User: The target is glutaredoxin-1.

Target sequence: MAQEFVNCKIQSGKVVVFIKPTCPYCRKTQEILSQLPFKRGLLEFVDITATNNTNAIQDYLQQLTGARTVPRVFIGKDCIGGCSDLLSMQQNGELTARLKQIGALQL

Starting nanobody, numbered sequentially: QLQLVESGGGLVQAGGSLRLSCTASGSAADMGWFRQGPGKEREFVAVIFSIGDEPYYVDSVKGRFTISRDNAKNTLYLQMNSLKSEDTAVYYCAAGLRPYGDEFEYWGKGTRVTVSS

In silico complex, binder last:
């Protein structure tokens, strides 16, 4: 259930972020990514509180990525971490480079 | 080990004002206020990130509440104006050690705010 929920969202060429609506770090992450010119359908925010499986989803994210906290940011099939990791990648230019590499951004 | 102590809670009539304070035992990066109302899950109220961003507020308090911090005193404030009965909650101070960290690691024990009609 939780494993299938998470795994079916993650896909090559797409950015998926697992979030809780009540999390201020998730809001900051959404702000950063929403300012980028993503191709249609290649940026998705997944509310893990939308079902009664939130804890199980976070336990699986812990197993999969090493952390159960949200936001959990995936670029393609790779988890890059949370809000602080995303900010670090943005500040050093890696974010744009990685997103262009996977073809997620408009020219 | 960071300790957070809230103060300033109490009983106030609707339309009134209250100022909460939170004194930290040391430096913190991100700081914020959260609240838990009767029968509700804890929600964020306002957050100040340590790096130069504007504070974030939950929509229901925007324009009525103001978060501020005095880094020299390790103190976080929440000015609450135009209080409504829906603002009744236990208010918690929270702090994270890393800028834009994934979580707030330290929490106070809370201060109760009751807004009467």
């Amino acid at each position: 259930m939780a494993q299938e929920f998470v795994n079916c969202k993650i896909q090559s060429g797409k950015v998926v972020v697992f979030i809780k609506p009540t999390c201020p770090y998730c809001r900051k992450t959404q702000e950063i990514l929403s300012q980028l010119p993503f191709k249609r359908g290649l940026l998705e925010f997944v509310d893990i509180t939308a079902t009664n499986n939130t804890n199980a989803i976070q336990d699986y994210l812990q197993q999969l990525t090493g952390a159960r906290t949200v936001p959990r940011v995936f670029i393609g099939k790779d988890c890059i971490g949370g809000c602080s990791d995303l900010l670090s990648m943005q500040q050093n230019g890696e974010l744009t480079a990685r997103l262009k590499q996977i073809g997620a951004l408009q020219l | 080990q960071l300790q957070l102590v809230e103060s300033g809670g109490g009983l106030v009539q609707a339309g009134g004002s209250l100022r909460l304070s939170c004194t930290a035992s040391g430096s913190a990066a991100d700081m914020g206020w959260f609240r838990q109302g009767p029968g509700k899950e804890r929600e964020f109220v306002a957050v100040i990130f340590s790096i130069g961003d504007e504070p974030y507020y939950v929509d229901s308090v925007k324009g009525r509440f103001t978060i501020s911090r005095d880094n020299a005193k390790n103190t976080l404030y929440l000015q609450m104006n135009s209080l409504k009965s829906e603002d009744t909650a236990v208010y918690y101070c929270a702090a994270g050690l890393r800028p834009y960290g994934d979580e707030f690691e330290y929490w106070g024990k809370g201060t109760r705010v009751t807004v009467s009609s």

Model: Every structure here is predicted, and effects on binding are computed from those models rather than measured.

User: The first round changes the binder's Y to Q at position 56, Y to W at position 100 and D to S at position 102. What happens?

Model: Predicted binding is weaker. Originally, Y56 lies against target R27 and K28 and hydrogen-bonds to E31, Y100 touches target K28, C83, S84 and L87, and D102 forms a salt bridge with target R72. The variant has no reliable pose, and no single substitution can be blamed.

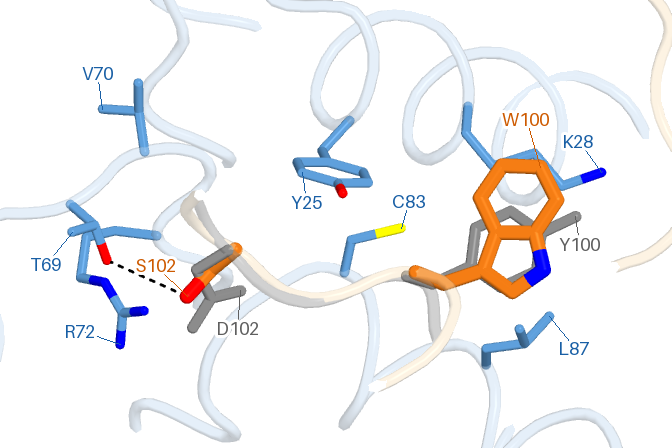
Y to W at position 100 and D to S at position 102 (old gray, new orange), with target residues including K28 and R72 in blue. These views use one predicted model apiece and draw its polar contacts as dashes; the discussion ignores those that don't recur across predictions.

User: What about E to S at position 54?

Model: The ranking is essentially unchanged, so the starting design remains the current lead. Neither side chain makes lasting contact with the target.

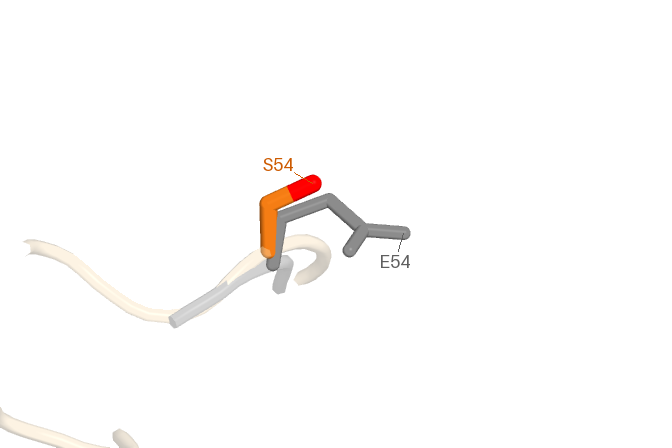
E to S at position 54, with no target residue close enough to draw.

User: And D to L at position 102?

Model: It ranks far worse. Besides pairing with target R72, D102 hydrogen-bonds to the backbone of target C83. Leucine can do neither, which may explain why the binder cannot be placed with confidence.

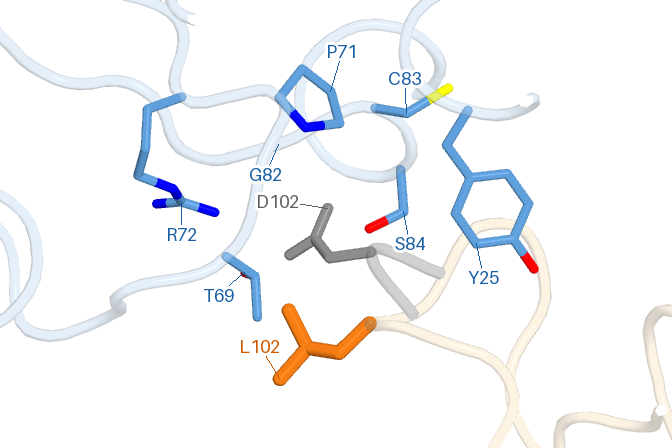
D to L at position 102, near target R72, G82 and C83.

User: Suppose E to S at position 54 comes with P to T at position 55 and L to G at position 97?

Model: Predicted binding is much stronger, and this becomes the current lead. T55 makes a backbone hydrogen bond to target K28 that proline did not. S54 only grazes the target, and position 97 stays out of contact. Binder F49 gains target L87, and binder I51 settles against target S84 and L87.

That new packing may outweigh the losses: binder F49 leaves target P24, D53 loses its salt bridge to target K28, and Y56 its hydrogen bond to target E31. This round alone cannot divide the credit.

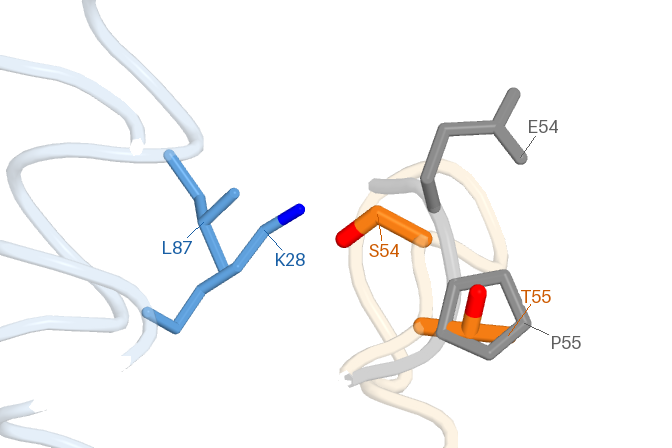
P to T at position 55 and E to S at position 54, near target K28 and L87.

User: On that design, A to G at position 29?

Model: It comes out about level and is not kept. Neither residue engages the target, though binder F44 and V47 lose touch with target R27 and P24, respectively.

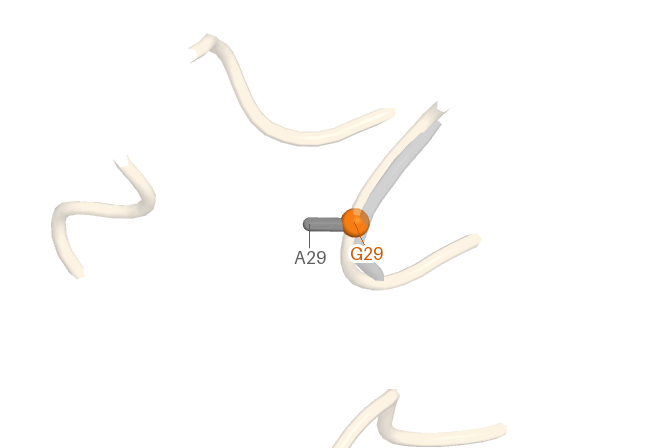
A to G at position 29, with no target residue nearby.

User: How does F to M at position 49 fare?

Model: The modelled interaction gets much weaker. F49 nestles among target Y25, K28 and L87, while the variant finds no dependable pose. Flexible methionine is also hydrophobic, but probably cannot replace the ring's flat surface.

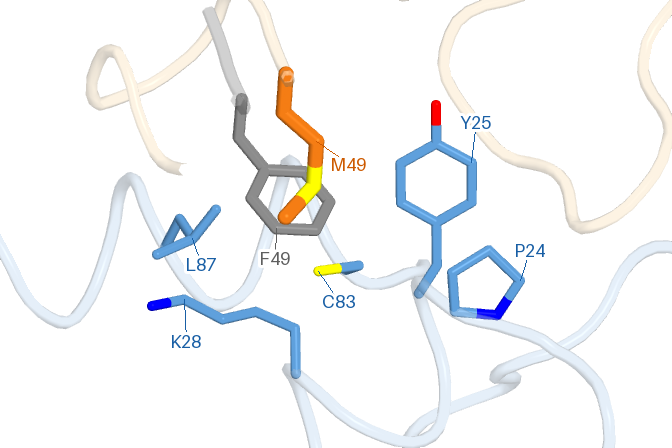
F to M at position 49, beside target Y25, K28 and L87.

User: What if that substitution comes with D to G at position 102 and E to D at position 103?

Model: The variant falls far behind in the prediction, with its placement uncertain. In the current lead, D102 hydrogen-bonds to the backbone of target C83 and S84, and E103 brushes target Y25 and T69. Glycine removes the carboxylate at 102, but M49 alone is already very costly.

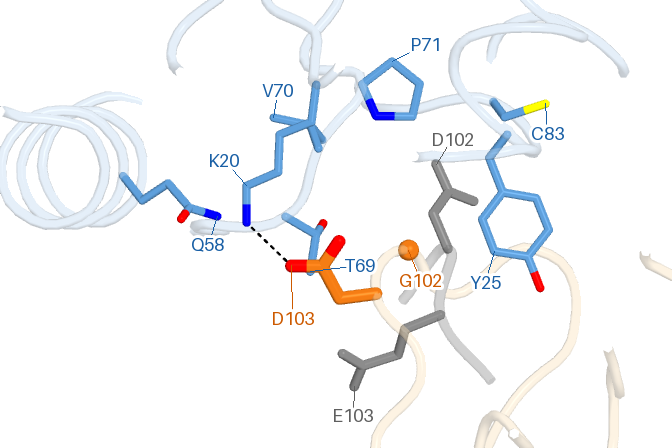
D to G at position 102 and E to D at position 103, near target Y25, T69 and C83.

User: How about D to T at position 30, F to Y at position 49 and D to H at position 102?

Model: This ranks much lower. All three original residues touch target Y25, with D30 hydrogen-bonding to it. Disturbing that tyrosine's surroundings may be the problem, but there is no trustworthy pose to check.

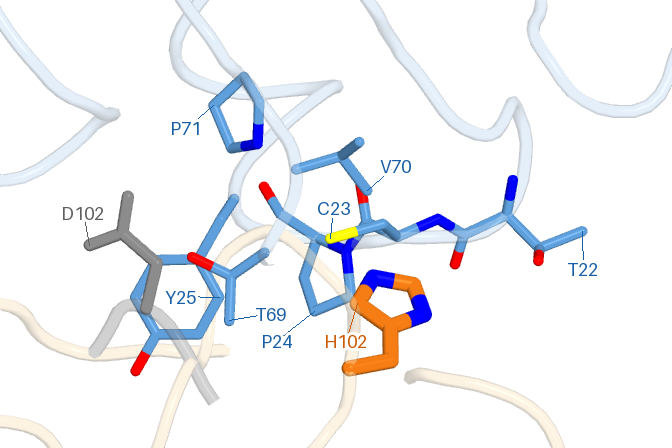
D to H at position 102, overlaid on the earlier pose near target P24, Y25 and V70.

User: And D to G at position 53?

Model: Predicted binding is far weaker. Neither residue holds the target, so direct contacts do not explain it. Elsewhere, binder Y56 regains its hydrogen bond to target E31, but binder F49, I51 and T55 lose their links to target L87, S84 and K28, respectively. The aspartate may help shape its loop.

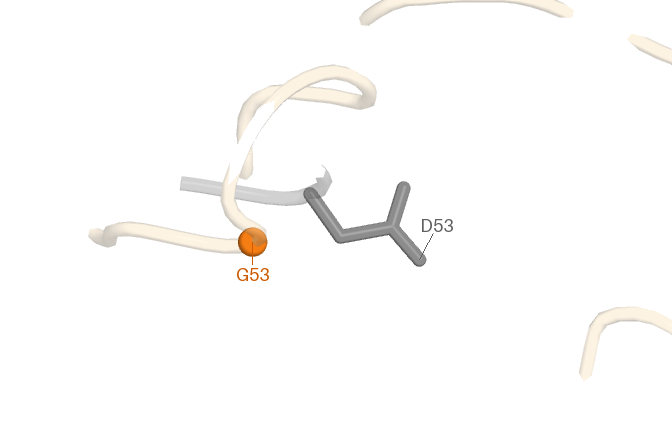
D to G at position 53, with no target residue in range.

User: What does F to L at position 49 do?

Model: It ranks far below the current lead, and no convincing complex emerges. Smaller, branched leucine presumably cannot span target Y25, K28 and L87 as the ring does.

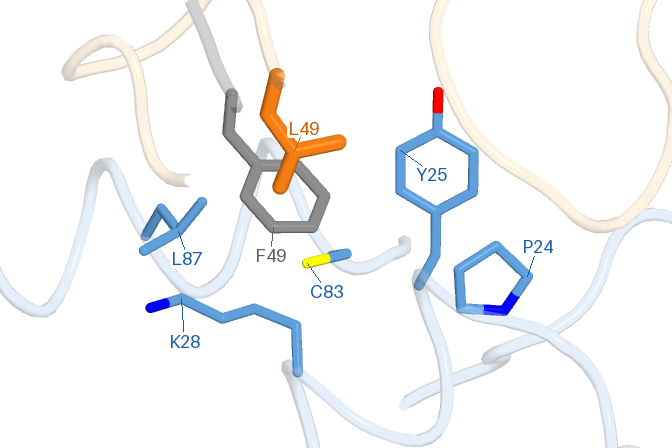
F to L at position 49, among target Y25, K28 and L87.

User: And D to L at position 30?

Model: The modelled interaction becomes much weaker, and the pose is unresolved. D30 both rests against target Y25 and hydrogen-bonds to it. Leucine can offer only packing, which suggests that the polar contact matters.

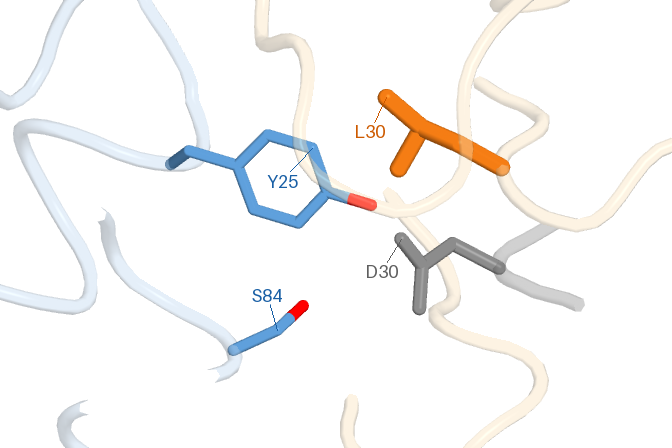
D to L at position 30, with target Y25 and S84.

User: What about F to L at position 49, G to T at position 97 and G to Y at position 101?

Model: Together they rank far worse, with no settled pose. Beforehand, G97 is out of contact and G101 only skims target T69. L49 causes a large drop by itself, so the effect of replacing the glycines is hidden.

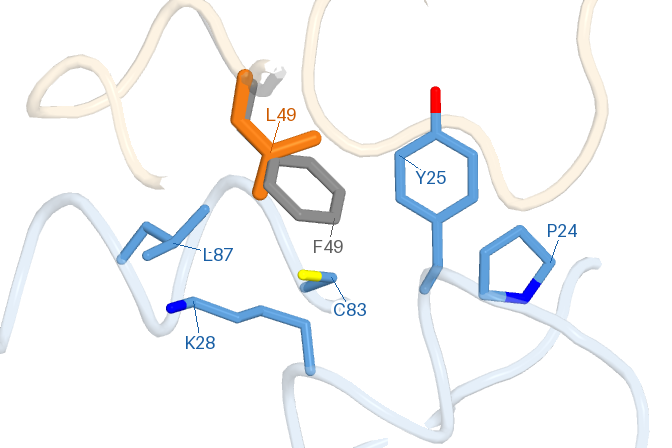
F to L at position 49, overlaid on the earlier pose beside target Y25, K28 and L87.

User: Take F to I at position 49, I to T at position 51 and S to W at position 54.

Model: That comes out far behind in the prediction. F49 and I51 both cover target L87, which S54 lightly touches. Smaller residues at 49 and 51 could erode that packing, and tryptophan could crowd it, but the new arrangement is too uncertain to tell.

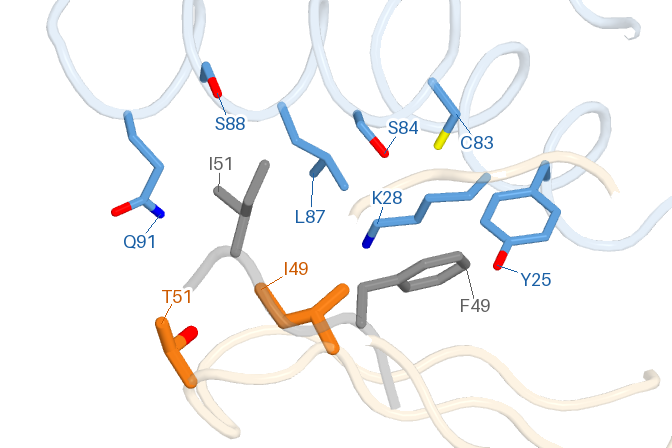
F to I at position 49 and I to T at position 51, overlaid on the earlier pose near target Y25, S84 and L87.

User: And F to V at position 49, I to H at position 51 and Y to L at position 56?

Model: Predicted binding is much weaker, with no clear pose. The binder gives up the rings lying against target Y25 and R27 and puts a more polar residue where I51 meets target L87. Their separate costs are unknown.

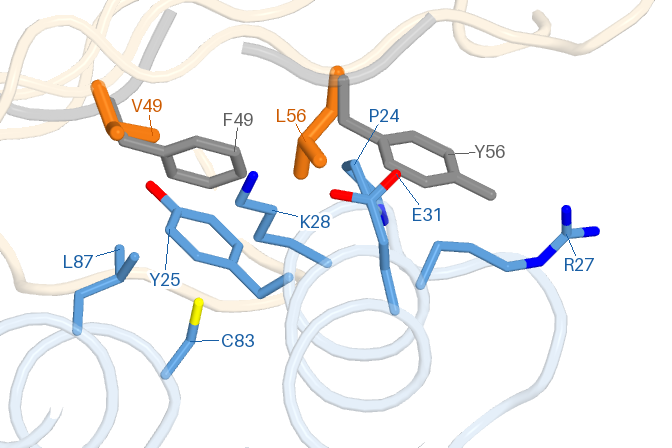
Y to L at position 56 and F to V at position 49, overlaid on the earlier pose near target Y25, R27 and E31.

User: What happens with F to W at position 49?

Model: The design ranks much lower. W49 keeps target Y25 and K28 but trades L87 for P24. The binder shifts, and its T55 loses the hydrogen bond to target K28, so the larger ring seems a poor fit.

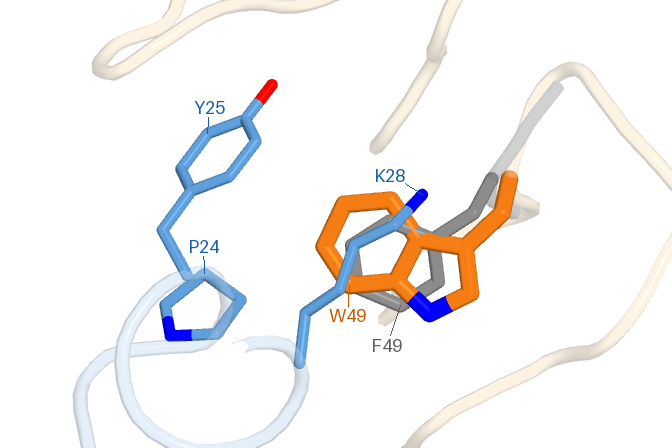
F to W at position 49, with the old binder overlaid on the new pose near target P24, Y25 and K28.

User: And T to P at position 55?

Model: This reversal ranks worse. The backbone hydrogen bond to target K28 disappears, as does the packing of binder F49 and I51 against target L87. Proline lacks a backbone NH and restricts the chain, so T55 probably contributes to the earlier gain through its backbone.

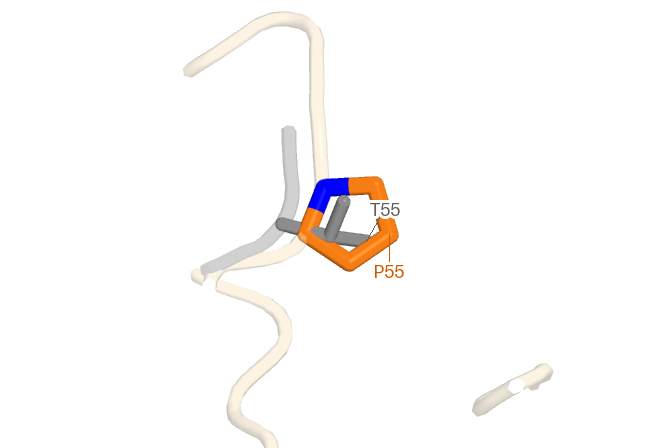
T to P at position 55, with the old binder overlaid on the new pose and no target residue nearby.

User: How about Y to W at position 56?

Model: The modelled interaction gets far weaker. Y56 lies along target helix residues R27, K28 and E31, whereas W56 meets target C23, P24 and R27. Binder S54 gains a hydrogen bond to target K28, but T55 loses its own, F49 leaves target L87, and D102 approaches the like-charged target D85. The extra bulk appears to rearrange the interface.

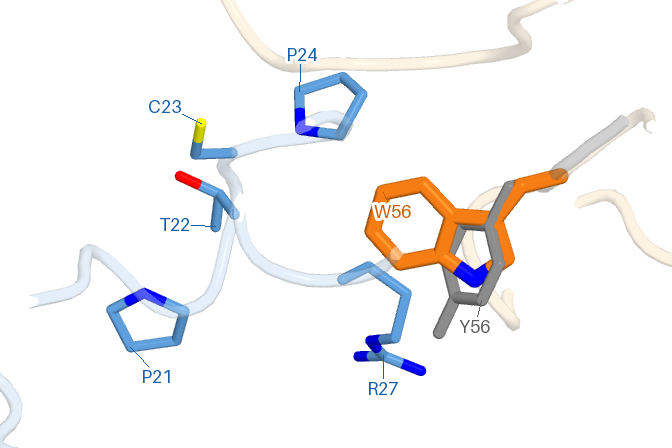
Y to W at position 56, with the old binder overlaid on the new pose near target C23, P24 and R27.

User: And G to T at position 97 alone?

Model: It falls well behind in the prediction and cannot be positioned reliably. G97 has no persistent target contact to explain so large a drop. Perhaps branched threonine distorts the loop carrying binder Y100 and D102.

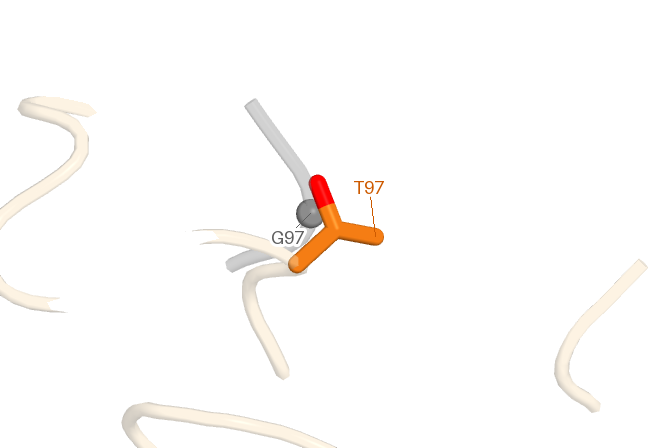
G to T at position 97, with no target residue within reach.

User: What about V to I at position 47?

Model: Predicted binding is much stronger, making this the current lead. V47 touches target P24, while I47 rests against target Y25. Binder F49 gains target C83 and binder Y100 gains target S84 and D85, although binder F44 loses target R27. One extra carbon may seat the hydrophobic surfaces more snugly.

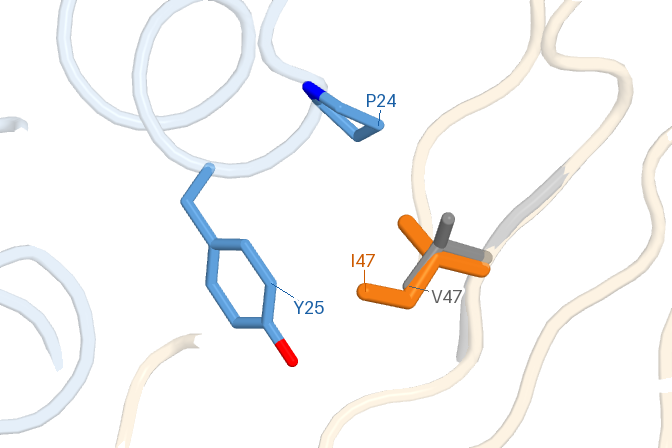
V to I at position 47, beside target P24 and Y25.

User: Which design is best overall?

Model: The one carrying V to I at position 47, E to S at position 54, P to T at position 55 and L to G at position 97, which ranks far above the start and has a confidently predicted interface.

Its sequence: QLQLVESGGGLVQAGGSLRLSCTASGSAADMGWFRQGPGKEREFVAIIFSIGDSTYYVDSVKGRFTISRDNAKNTLYLQMNSLKSEDTAVYYCAAGGRPYGDEFEYWGKGTRVTVSS

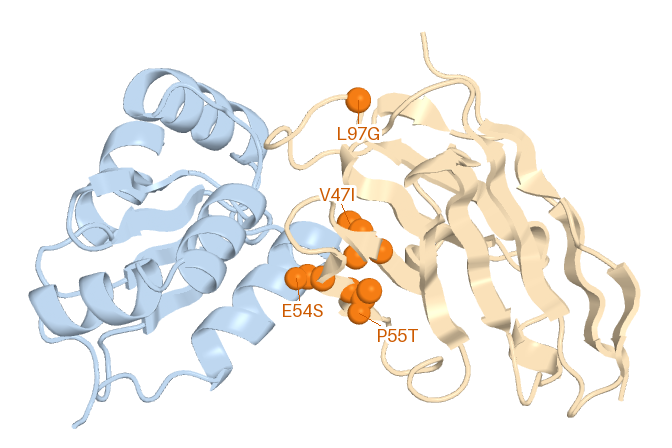
The final complex, with the target pale blue, the binder pale orange and the substituted side chains as orange spheres.

User: So what does this target want from a binder?

Model: The predictions favor surrounding target Y25 with hydrophobic binder residues I47, F49 and F104, plus hydrogen bonds from binder D30 and the backbone of E103. Phenylalanine at 49 also reaches target L87, alongside binder I51, and outranks methionine, leucine and tryptophan.

Around that core, they favor Y56 along the target helix at R27, K28 and E31, a backbone at 55 able to bond to target K28, and aspartate at 102 to hydrogen-bond to target C83 and S84. Binder Y100 adds a hydrogen bond to target S88.

They disfavor leucine in place of the binder's aspartates at 30 and 102, larger rings at 49 and 56, and proline at 55. Glycine at 53 and threonine at 97 also fare poorly, so even positions without steady target contact need care.